# Fitting a nanobody to L-dopachrome isomerase

How can a binder cover greasy side chains without stranding the polar groups beside them? This site on L-dopachrome isomerase from *Schizopora paradoxa* mixes leucine, isoleucine and phenylalanine with lysine, arginine and exposed backbone. Burying hydrocarbon is generally favorable, but a polar group that loses its water needs a new partner.

Target sequence: MPFIQLETNIKVEDSKTLVTKLSKLSSRLLGRPESLILVKYTHNEALCFDGTFEPAFCLQAASLGDFSPEKNPGLIAEYTAFLKENLPGADDKRGFVVFHDPGPDSIGFTGTTIAQLLKKAKEGSQ

Starting nanobody: DVQLQASGGGSVQAGGSLRLSCVASQNNILTFIAGWYRQVPGSQRERVALIAFDSIIYAGSVEGRFTISRDNAKNSIYLQMNNLKPEDSAVYYCRAIFSGDYWGQGTQVTVSS

Every structure and effect here is a computed prediction about the interface, not a measurement. Each round mutates the incumbent, the best design so far, and mutations carry forward only if the variant replaces it. Mutated residues always belong to the binder, and the residues they touch belong to the target. Numbering is sequential along each chain, not by an antibody scheme, and the CDRs are the nanobody's binding loops.

## The hydrophobic patch and its borders

Q: The binder's Phe32 lies against target Met1, Phe109, Ile114 and Leu117, Ile33 against Leu117 and Leu118, and Ile57 against Lys122. What follows from phenylalanine 32 to isoleucine, isoleucine 33 to phenylalanine and isoleucine 57 to leucine?

A: The variant is a poorer predicted binder. Phe33 adds Ala121 and Leu57 keeps Lys122, but Ile32 reaches only Leu36 and Phe109. Lost coverage at position 32 may outweigh the gains.

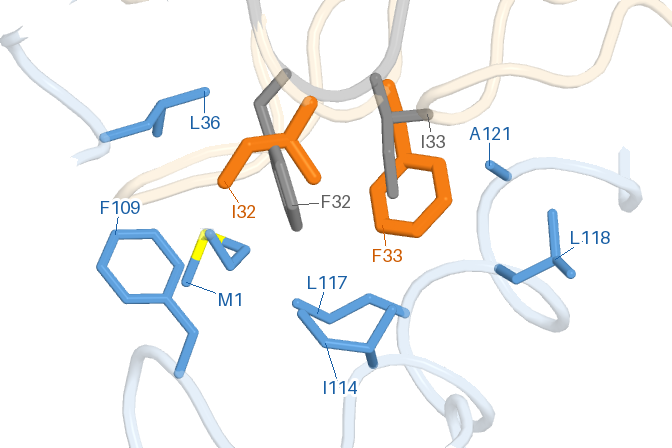
Phenylalanine 32 to isoleucine and isoleucine 33 to phenylalanine near target Phe109 and Leu117, with old side chains gray, new ones orange and target residues blue. Here and below, any dashes link polar atoms that lie close in one sampled model; the text goes by what most predictions agree on, which may be fewer bonds.

Q: The binder's Phe53 rests on Leu64 and Ile114, beside the patch under Phe32. How do phenylalanine 32 to aspartate and phenylalanine 53 to valine fare?

A: They are predicted to weaken binding. Asp32 forms a salt bridge with the target's Arg32, and Val53 touches Leu64 and Leu118. The charge pair probably cannot repay the loss of both rings.

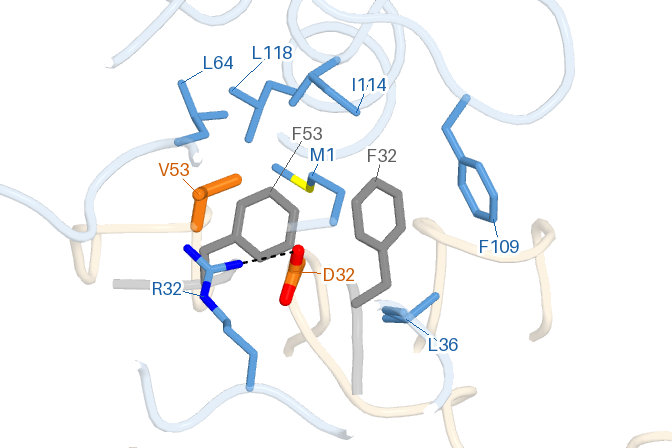
Phenylalanine 32 to aspartate and phenylalanine 53 to valine, near target Arg32 and Leu64.

Q: In CDR3, Phe98 covers Leu36 and Phe109, while Asp101 forms a salt bridge with Lys120. What about phenylalanine 98 to alanine with aspartate 101 to glutamine?

A: The pair is predicted to be severely damaging. Ala98 only grazes Phe109 and Thr110, and Gln101 scarcely meets Lys120. Hydrophobic cover and charge pairing vanish together, so either loss could dominate.

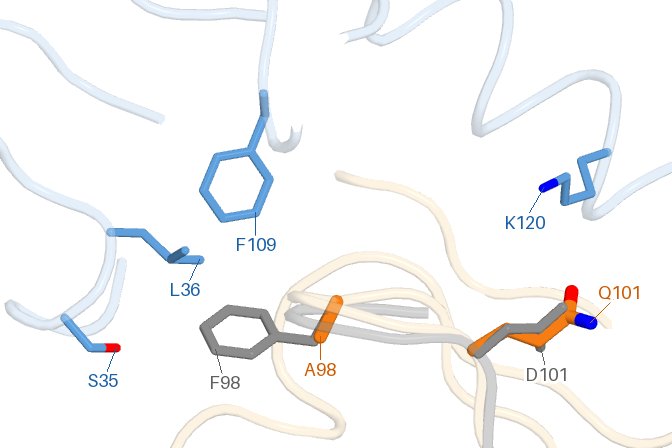
Phenylalanine 98 to alanine and aspartate 101 to glutamine, near target Phe109 and Lys120.

Q: The binder's Asn28 hydrogen-bonds to Ser35. What does asparagine 28 to tyrosine do?

A: It comes out behind in the prediction. Tyr28 leans on the target's Pro33 and gives up Ser35, suggesting that a compact polar group suits this edge.

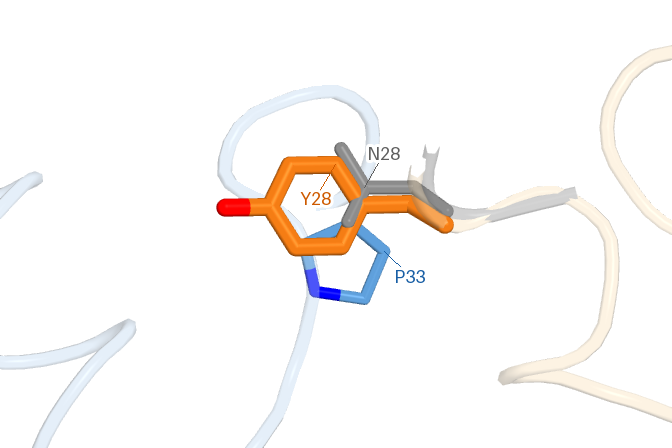
Asparagine 28 to tyrosine near target Pro33, with the old binder laid onto the new pose.

Q: Phe53 touches Leu64 and Ile114, and Ile97 touches Lys120 and Ala121. What happens with phenylalanine 53 to tyrosine and isoleucine 97 to glutamine?

A: The pair is predicted to be tolerated, and the incumbent stays. Tyr53 hydrogen-bonds to Arg32 and the backbones of Met1 and Leu64, while Gln97 merely brushes Ala121. A gain and a loss may be cancelling.

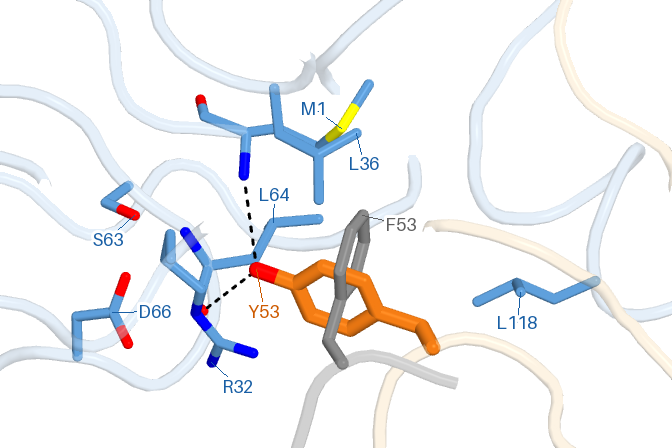
Phenylalanine 53 to tyrosine, near target Met1, Arg32 and Leu64.

Q: Thr31 sits on the target's Pro33, and Asp54 skims Arg32 and Gly65. How does the design respond to threonine 31 to valine and aspartate 54 to glycine?

A: Predicted binding is about the same. Val31 adds Leu36, and Gly54 hardly touches Arg32. Neither original side chain seems essential.

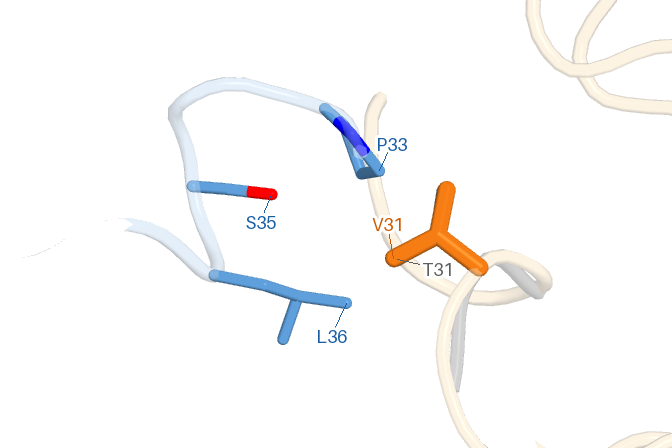
Threonine 31 to valine, near target Pro33, Ser35 and Leu36.

Q: Phe32 spans Met1, Phe109, Ile114 and Leu117. What does phenylalanine 32 to isoleucine do alone?

A: It is predicted to weaken binding. Ile32 again meets only Leu36 and Phe109. This side chain is shorter and branches next to the backbone, which probably limits its reach toward Ile114.

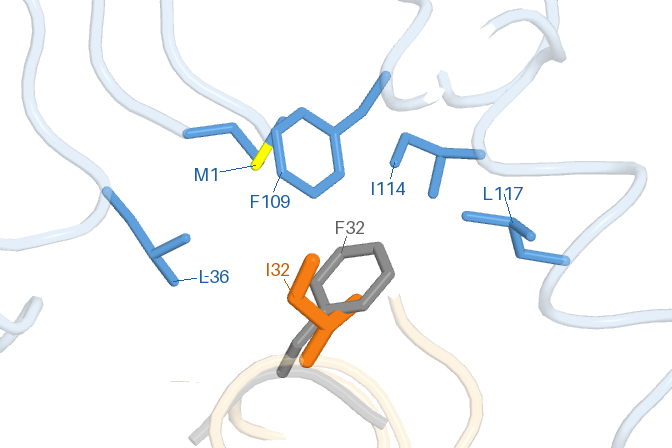
Phenylalanine 32 to isoleucine, near target Leu36, Phe109 and Ile114.

Q: Asn28 contacts Ser35, Thr31 contacts Pro33, and Ile97 contacts Lys120 and Ala121. What comes of asparagine 28 to glutamine, threonine 31 to arginine and isoleucine 97 to tryptophan?

A: The variant falls far behind in the prediction. Its placement is too uncertain to read contacts from. All the side chains grow, so crowding is possible, but that is a guess.

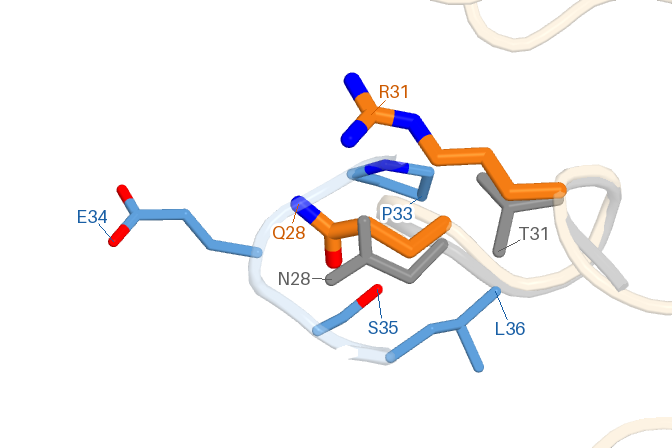
Asparagine 28 to glutamine and threonine 31 to arginine near target Pro33 and Ser35, laid onto the earlier pose.

## CDR2 and the polar rim

Q: The binder's Leu50 lies against Ala121 and Lys122. What is the effect of leucine 50 to threonine?

A: It is predicted to be tolerated, without displacing the incumbent. Thr50 keeps only a faint touch on Ala121, and the binder's Arg47 loses its hydrogen bond to the Lys122 backbone. These contacts appear dispensable, or are offset by a new bond from binder Arg95 to the Glu123 backbone.

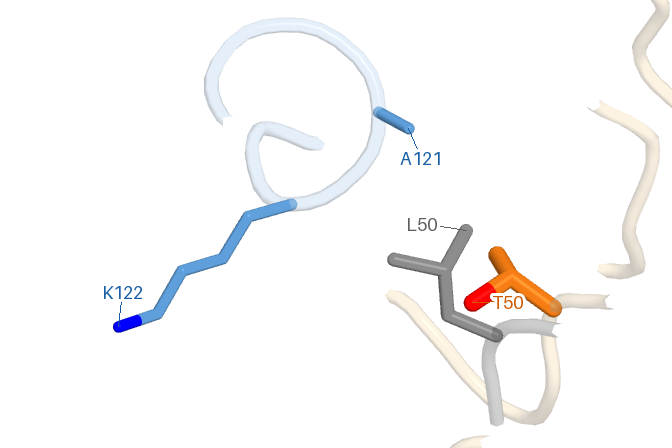
Leucine 50 to threonine, near target Ala121 and Lys122.

Q: Phe53 still rests on Leu64 and Ile114. How does phenylalanine 53 to tyrosine fare by itself?

A: It is predicted to be advantageous, and this variant becomes the incumbent. Tyr53 nestles against Met1, Arg32 and Leu64, with backbone hydrogen bonds involving Met1 and Arg32. A ring bearing a hydroxyl likely suits this partly polar spot. By comparison, Gln97 appears to cancel the benefit in the earlier pairing.

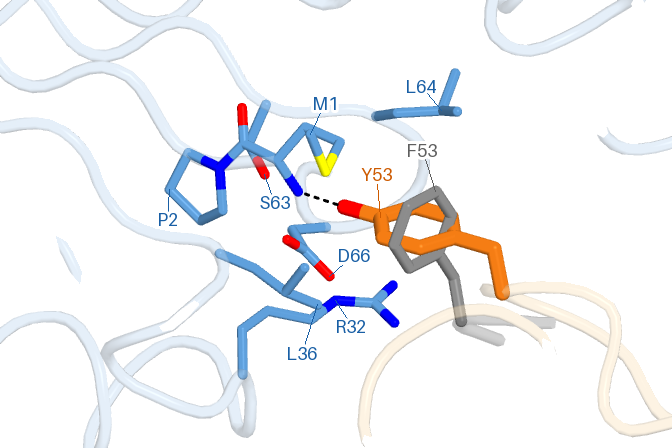
Phenylalanine 53 to tyrosine, near target Met1, Pro2, Arg32 and Leu64.

Q: Tyr53 now engages Met1, Arg32 and Leu64, Ser99 grazes Thr110, and Asp101 pairs with Lys120. What about tyrosine 53 to threonine, serine 99 to aspartate and aspartate 101 to arginine?

A: This is a far poorer predicted binder, with no reliable pose to explain why. Removing the ring and placing a positive charge near Lys120 are both plausible causes.

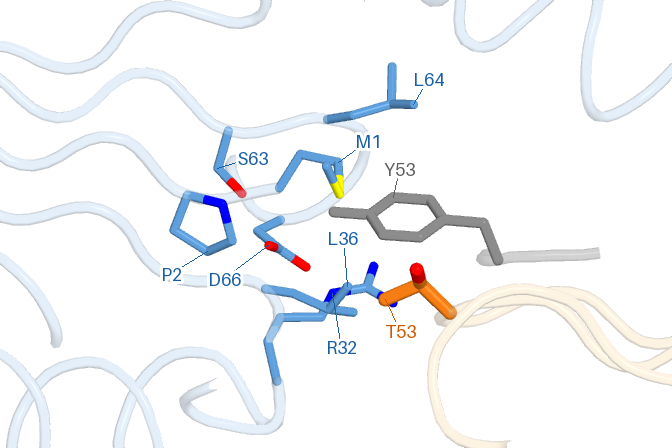
Tyrosine 53 to threonine near target Met1, Arg32 and Leu64, laid onto the earlier pose.

Q: Phe32 covers Met1, Leu36, Phe109, Ile114 and Leu117, Ala52 just reaches Leu118, and Tyr53 bonds to Met1 and Arg32. What follows from phenylalanine 32 to leucine, alanine 52 to leucine and tyrosine 53 to phenylalanine?

A: Together they are predicted to be damaging. Leu52 settles on Leu118, but Leu32 holds only Leu36 and Phe109, and Phe53 lacks the bond to the Met1 backbone. Either loss might outweigh the added packing.

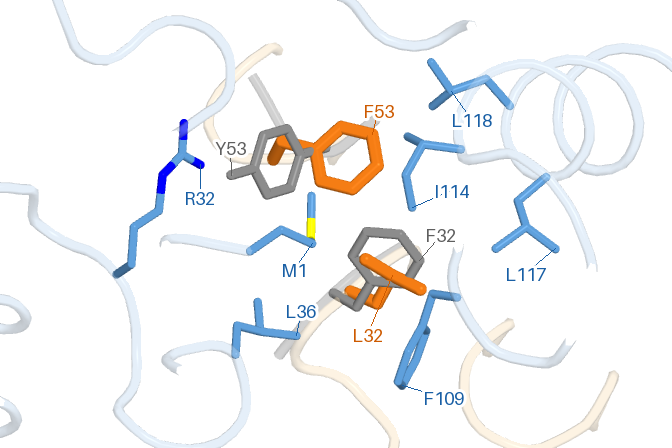
Phenylalanine 32 to leucine and tyrosine 53 to phenylalanine, near target Met1, Arg32 and Phe109.

## The target's C-terminal helix and the Ser35 edge

Q: Ile57 touches Lys122, Arg95 bonds to the Lys120 backbone, and Asp101 pairs with the charge of Lys120. How do isoleucine 57 to phenylalanine, arginine 95 to lysine and aspartate 101 to alanine fare?

A: They are predicted to weaken binding greatly. Phe57 keeps Lys122, but Lys95 only skims Ser125 and Gln126, and Ala101 has no lasting partner. The binder's Tyr37 also loses its bond to the Ala121 backbone. A loosened hold on this helix is the likely cause.

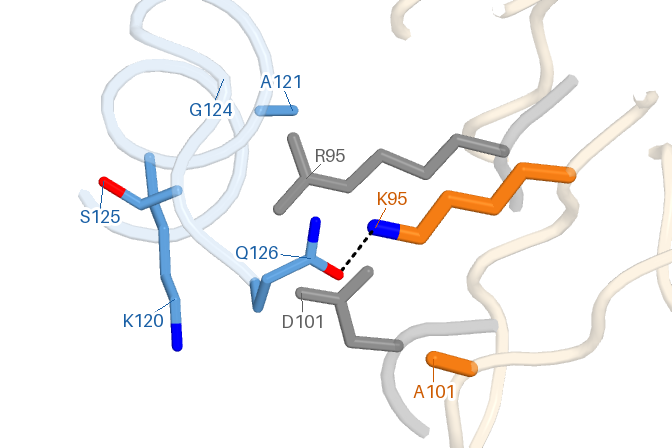
Arginine 95 to lysine and aspartate 101 to alanine, near target Lys120 and Ser125.

Q: In the incumbent, Thr31 touches Pro33 and hydrogen-bonds to Ser35, while Ser99 brushes Thr110. What do threonine 31 to aspartate and serine 99 to threonine do?

A: The variant comes out ahead in the prediction, and both mutations carry forward. Asp31 keeps the same partners, and Thr99 lightly touches Phe109 and Thr110. A carboxylate may accept the Ser35 hydrogen bond more readily, but the contacts do not explain the gain.

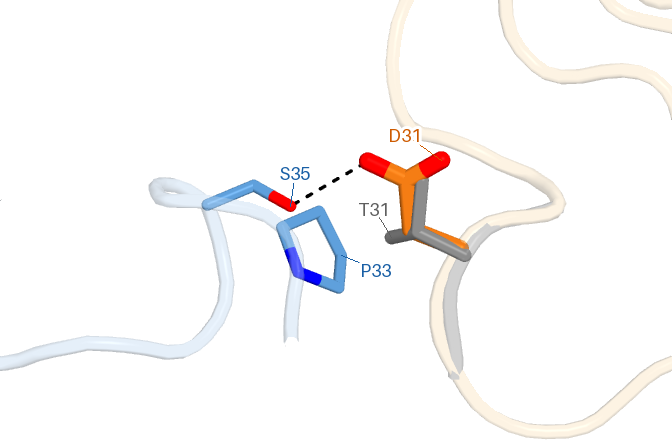
Threonine 31 to aspartate, near target Pro33 and Ser35.

Q: The binder's Ile33 lies on Leu117 and Leu118, and Arg95 bonds to the Lys120 backbone despite the nearby positive charge. What happens with isoleucine 33 to valine and arginine 95 to threonine?

A: The result is a much poorer predicted binder. Val33 trades the leucines for Ala121, Thr95 finds no stable contact, and binder Tyr37 lets go of Ala121 and Gly124. Shorter side chains probably lose more than any relief of repulsion returns.

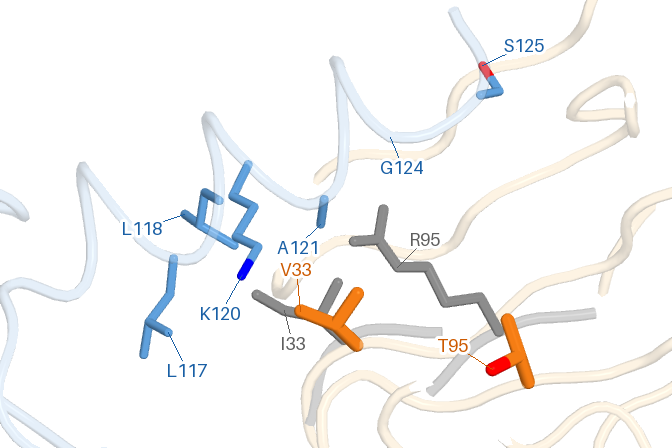
Isoleucine 33 to valine and arginine 95 to threonine, near target Leu117, Leu118 and Lys120.

## Around the target's Leu36 and Ile114

Q: Leu30 has no regular target partner, Phe32 covers Met1, Leu36, Ile114 and Leu117, and Ala52 grazes Leu118. What about leucine 30 to phenylalanine, phenylalanine 32 to leucine and alanine 52 to leucine?

A: The set is predicted to strengthen binding and gives a new incumbent. Leu32 meets Leu36, Phe109 and Ile114, Leu52 meets Leu118 and Lys122, and Phe30 makes no steady contact. The binder's Tyr53 adds a bond to the Leu64 backbone. The same leucines come out behind alongside Phe53, so keeping tyrosine may matter, though positions 30, 31 and 99 also differ.

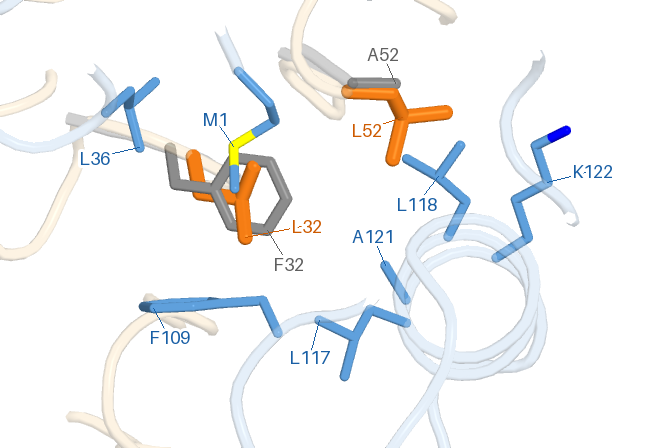
Phenylalanine 32 to leucine and alanine 52 to leucine, near target Leu36, Leu118 and Lys122.

Q: Tyr53 hydrogen-bonds to Met1, Arg32 and Leu64, and Phe98 covers Leu36 and Phe109. How do tyrosine 53 to leucine and phenylalanine 98 to tryptophan fare?

A: They are predicted to be damaging. Trp98 keeps the old partners and adds Ser35, whereas Leu53 makes only glancing contacts. The missing tyrosine is the likelier cause, although this round does not isolate it.

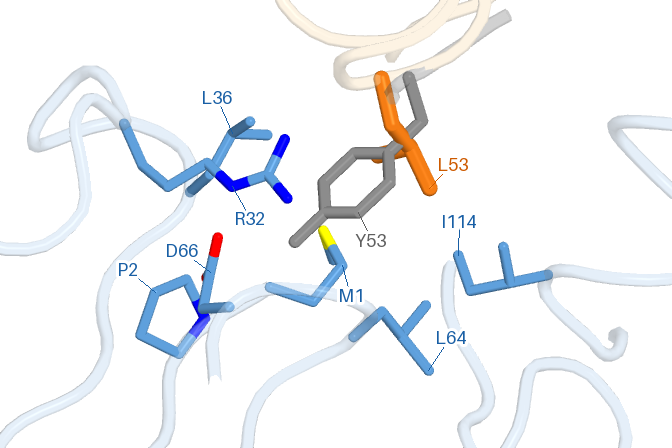
Tyrosine 53 to leucine, near target Met1, Arg32 and Leu64.

Q: Leu32 touches Leu36, Phe109 and Ile114, and Arg95 holds the Lys120 backbone. What comes of leucine 32 to methionine and arginine 95 to histidine?

A: The variant comes out behind in the prediction. Met32 trades Ile114 for Met1, His95 has no persistent contact, and binder Tyr53 loses some of its hydrogen bonding. Either mutation could be responsible.

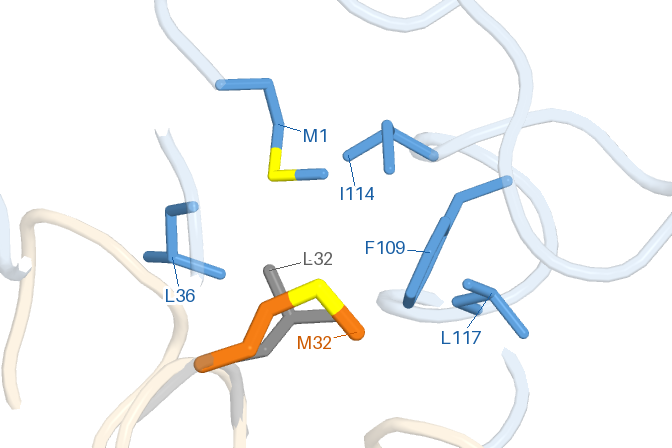
Leucine 32 to methionine, near target Met1, Leu36, Phe109 and Ile114.

## The whole interface

The best design carries Phe30, Asp31, Leu32, Leu52, Tyr53 and Thr99. It is a far better predicted binder than the start, and its interface is modelled with confidence.

Final sequence: DVQLQASGGGSVQAGGSLRLSCVASQNNIFDLIAGWYRQVPGSQRERVALILYDSIIYAGSVEGRFTISRDNAKNSIYLQMNNLKPEDSAVYYCRAIFTGDYWGQGTQVTVSS

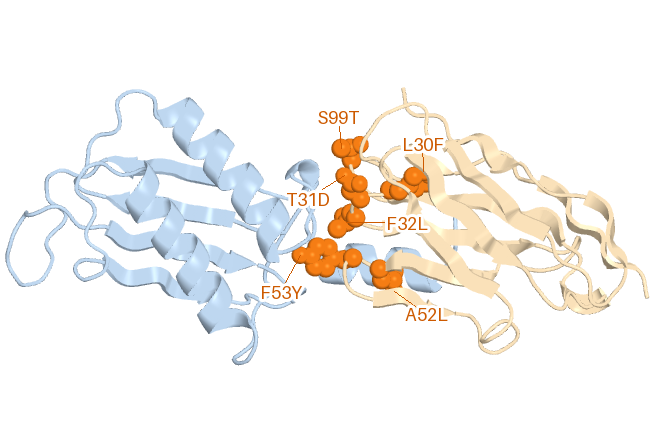
The final complex, with the target pale blue, the binder pale orange and side chains that differ from the start as orange spheres.

The predictions favor tyrosine at binder position 53, where it combines packing with hydrogen bonds around the target's Met1, Arg32 and Leu64. This is the only gain traced to a single mutation. They also favor a hydrophobic residue at 32 that reaches Ile114, with Ile33, Leu52, Ile97 and Phe98 covering the neighboring nonpolar surface.

At the rim, the favored designs keep Arg95 on the backbone of the target's Lys120 and Asp101 on its charge. Every variant that replaces either falls behind, though always alongside other mutations. Compact polar residues, Asn28 and Asp31, suit the Ser35 edge, while binder positions 50 and 54 appear more forgiving.

The predictions argue against isoleucine at 32, tyrosine at 28 and glutamine at 97, and against combinations that remove the ring at 53 or 98 or give up the hold on Lys120.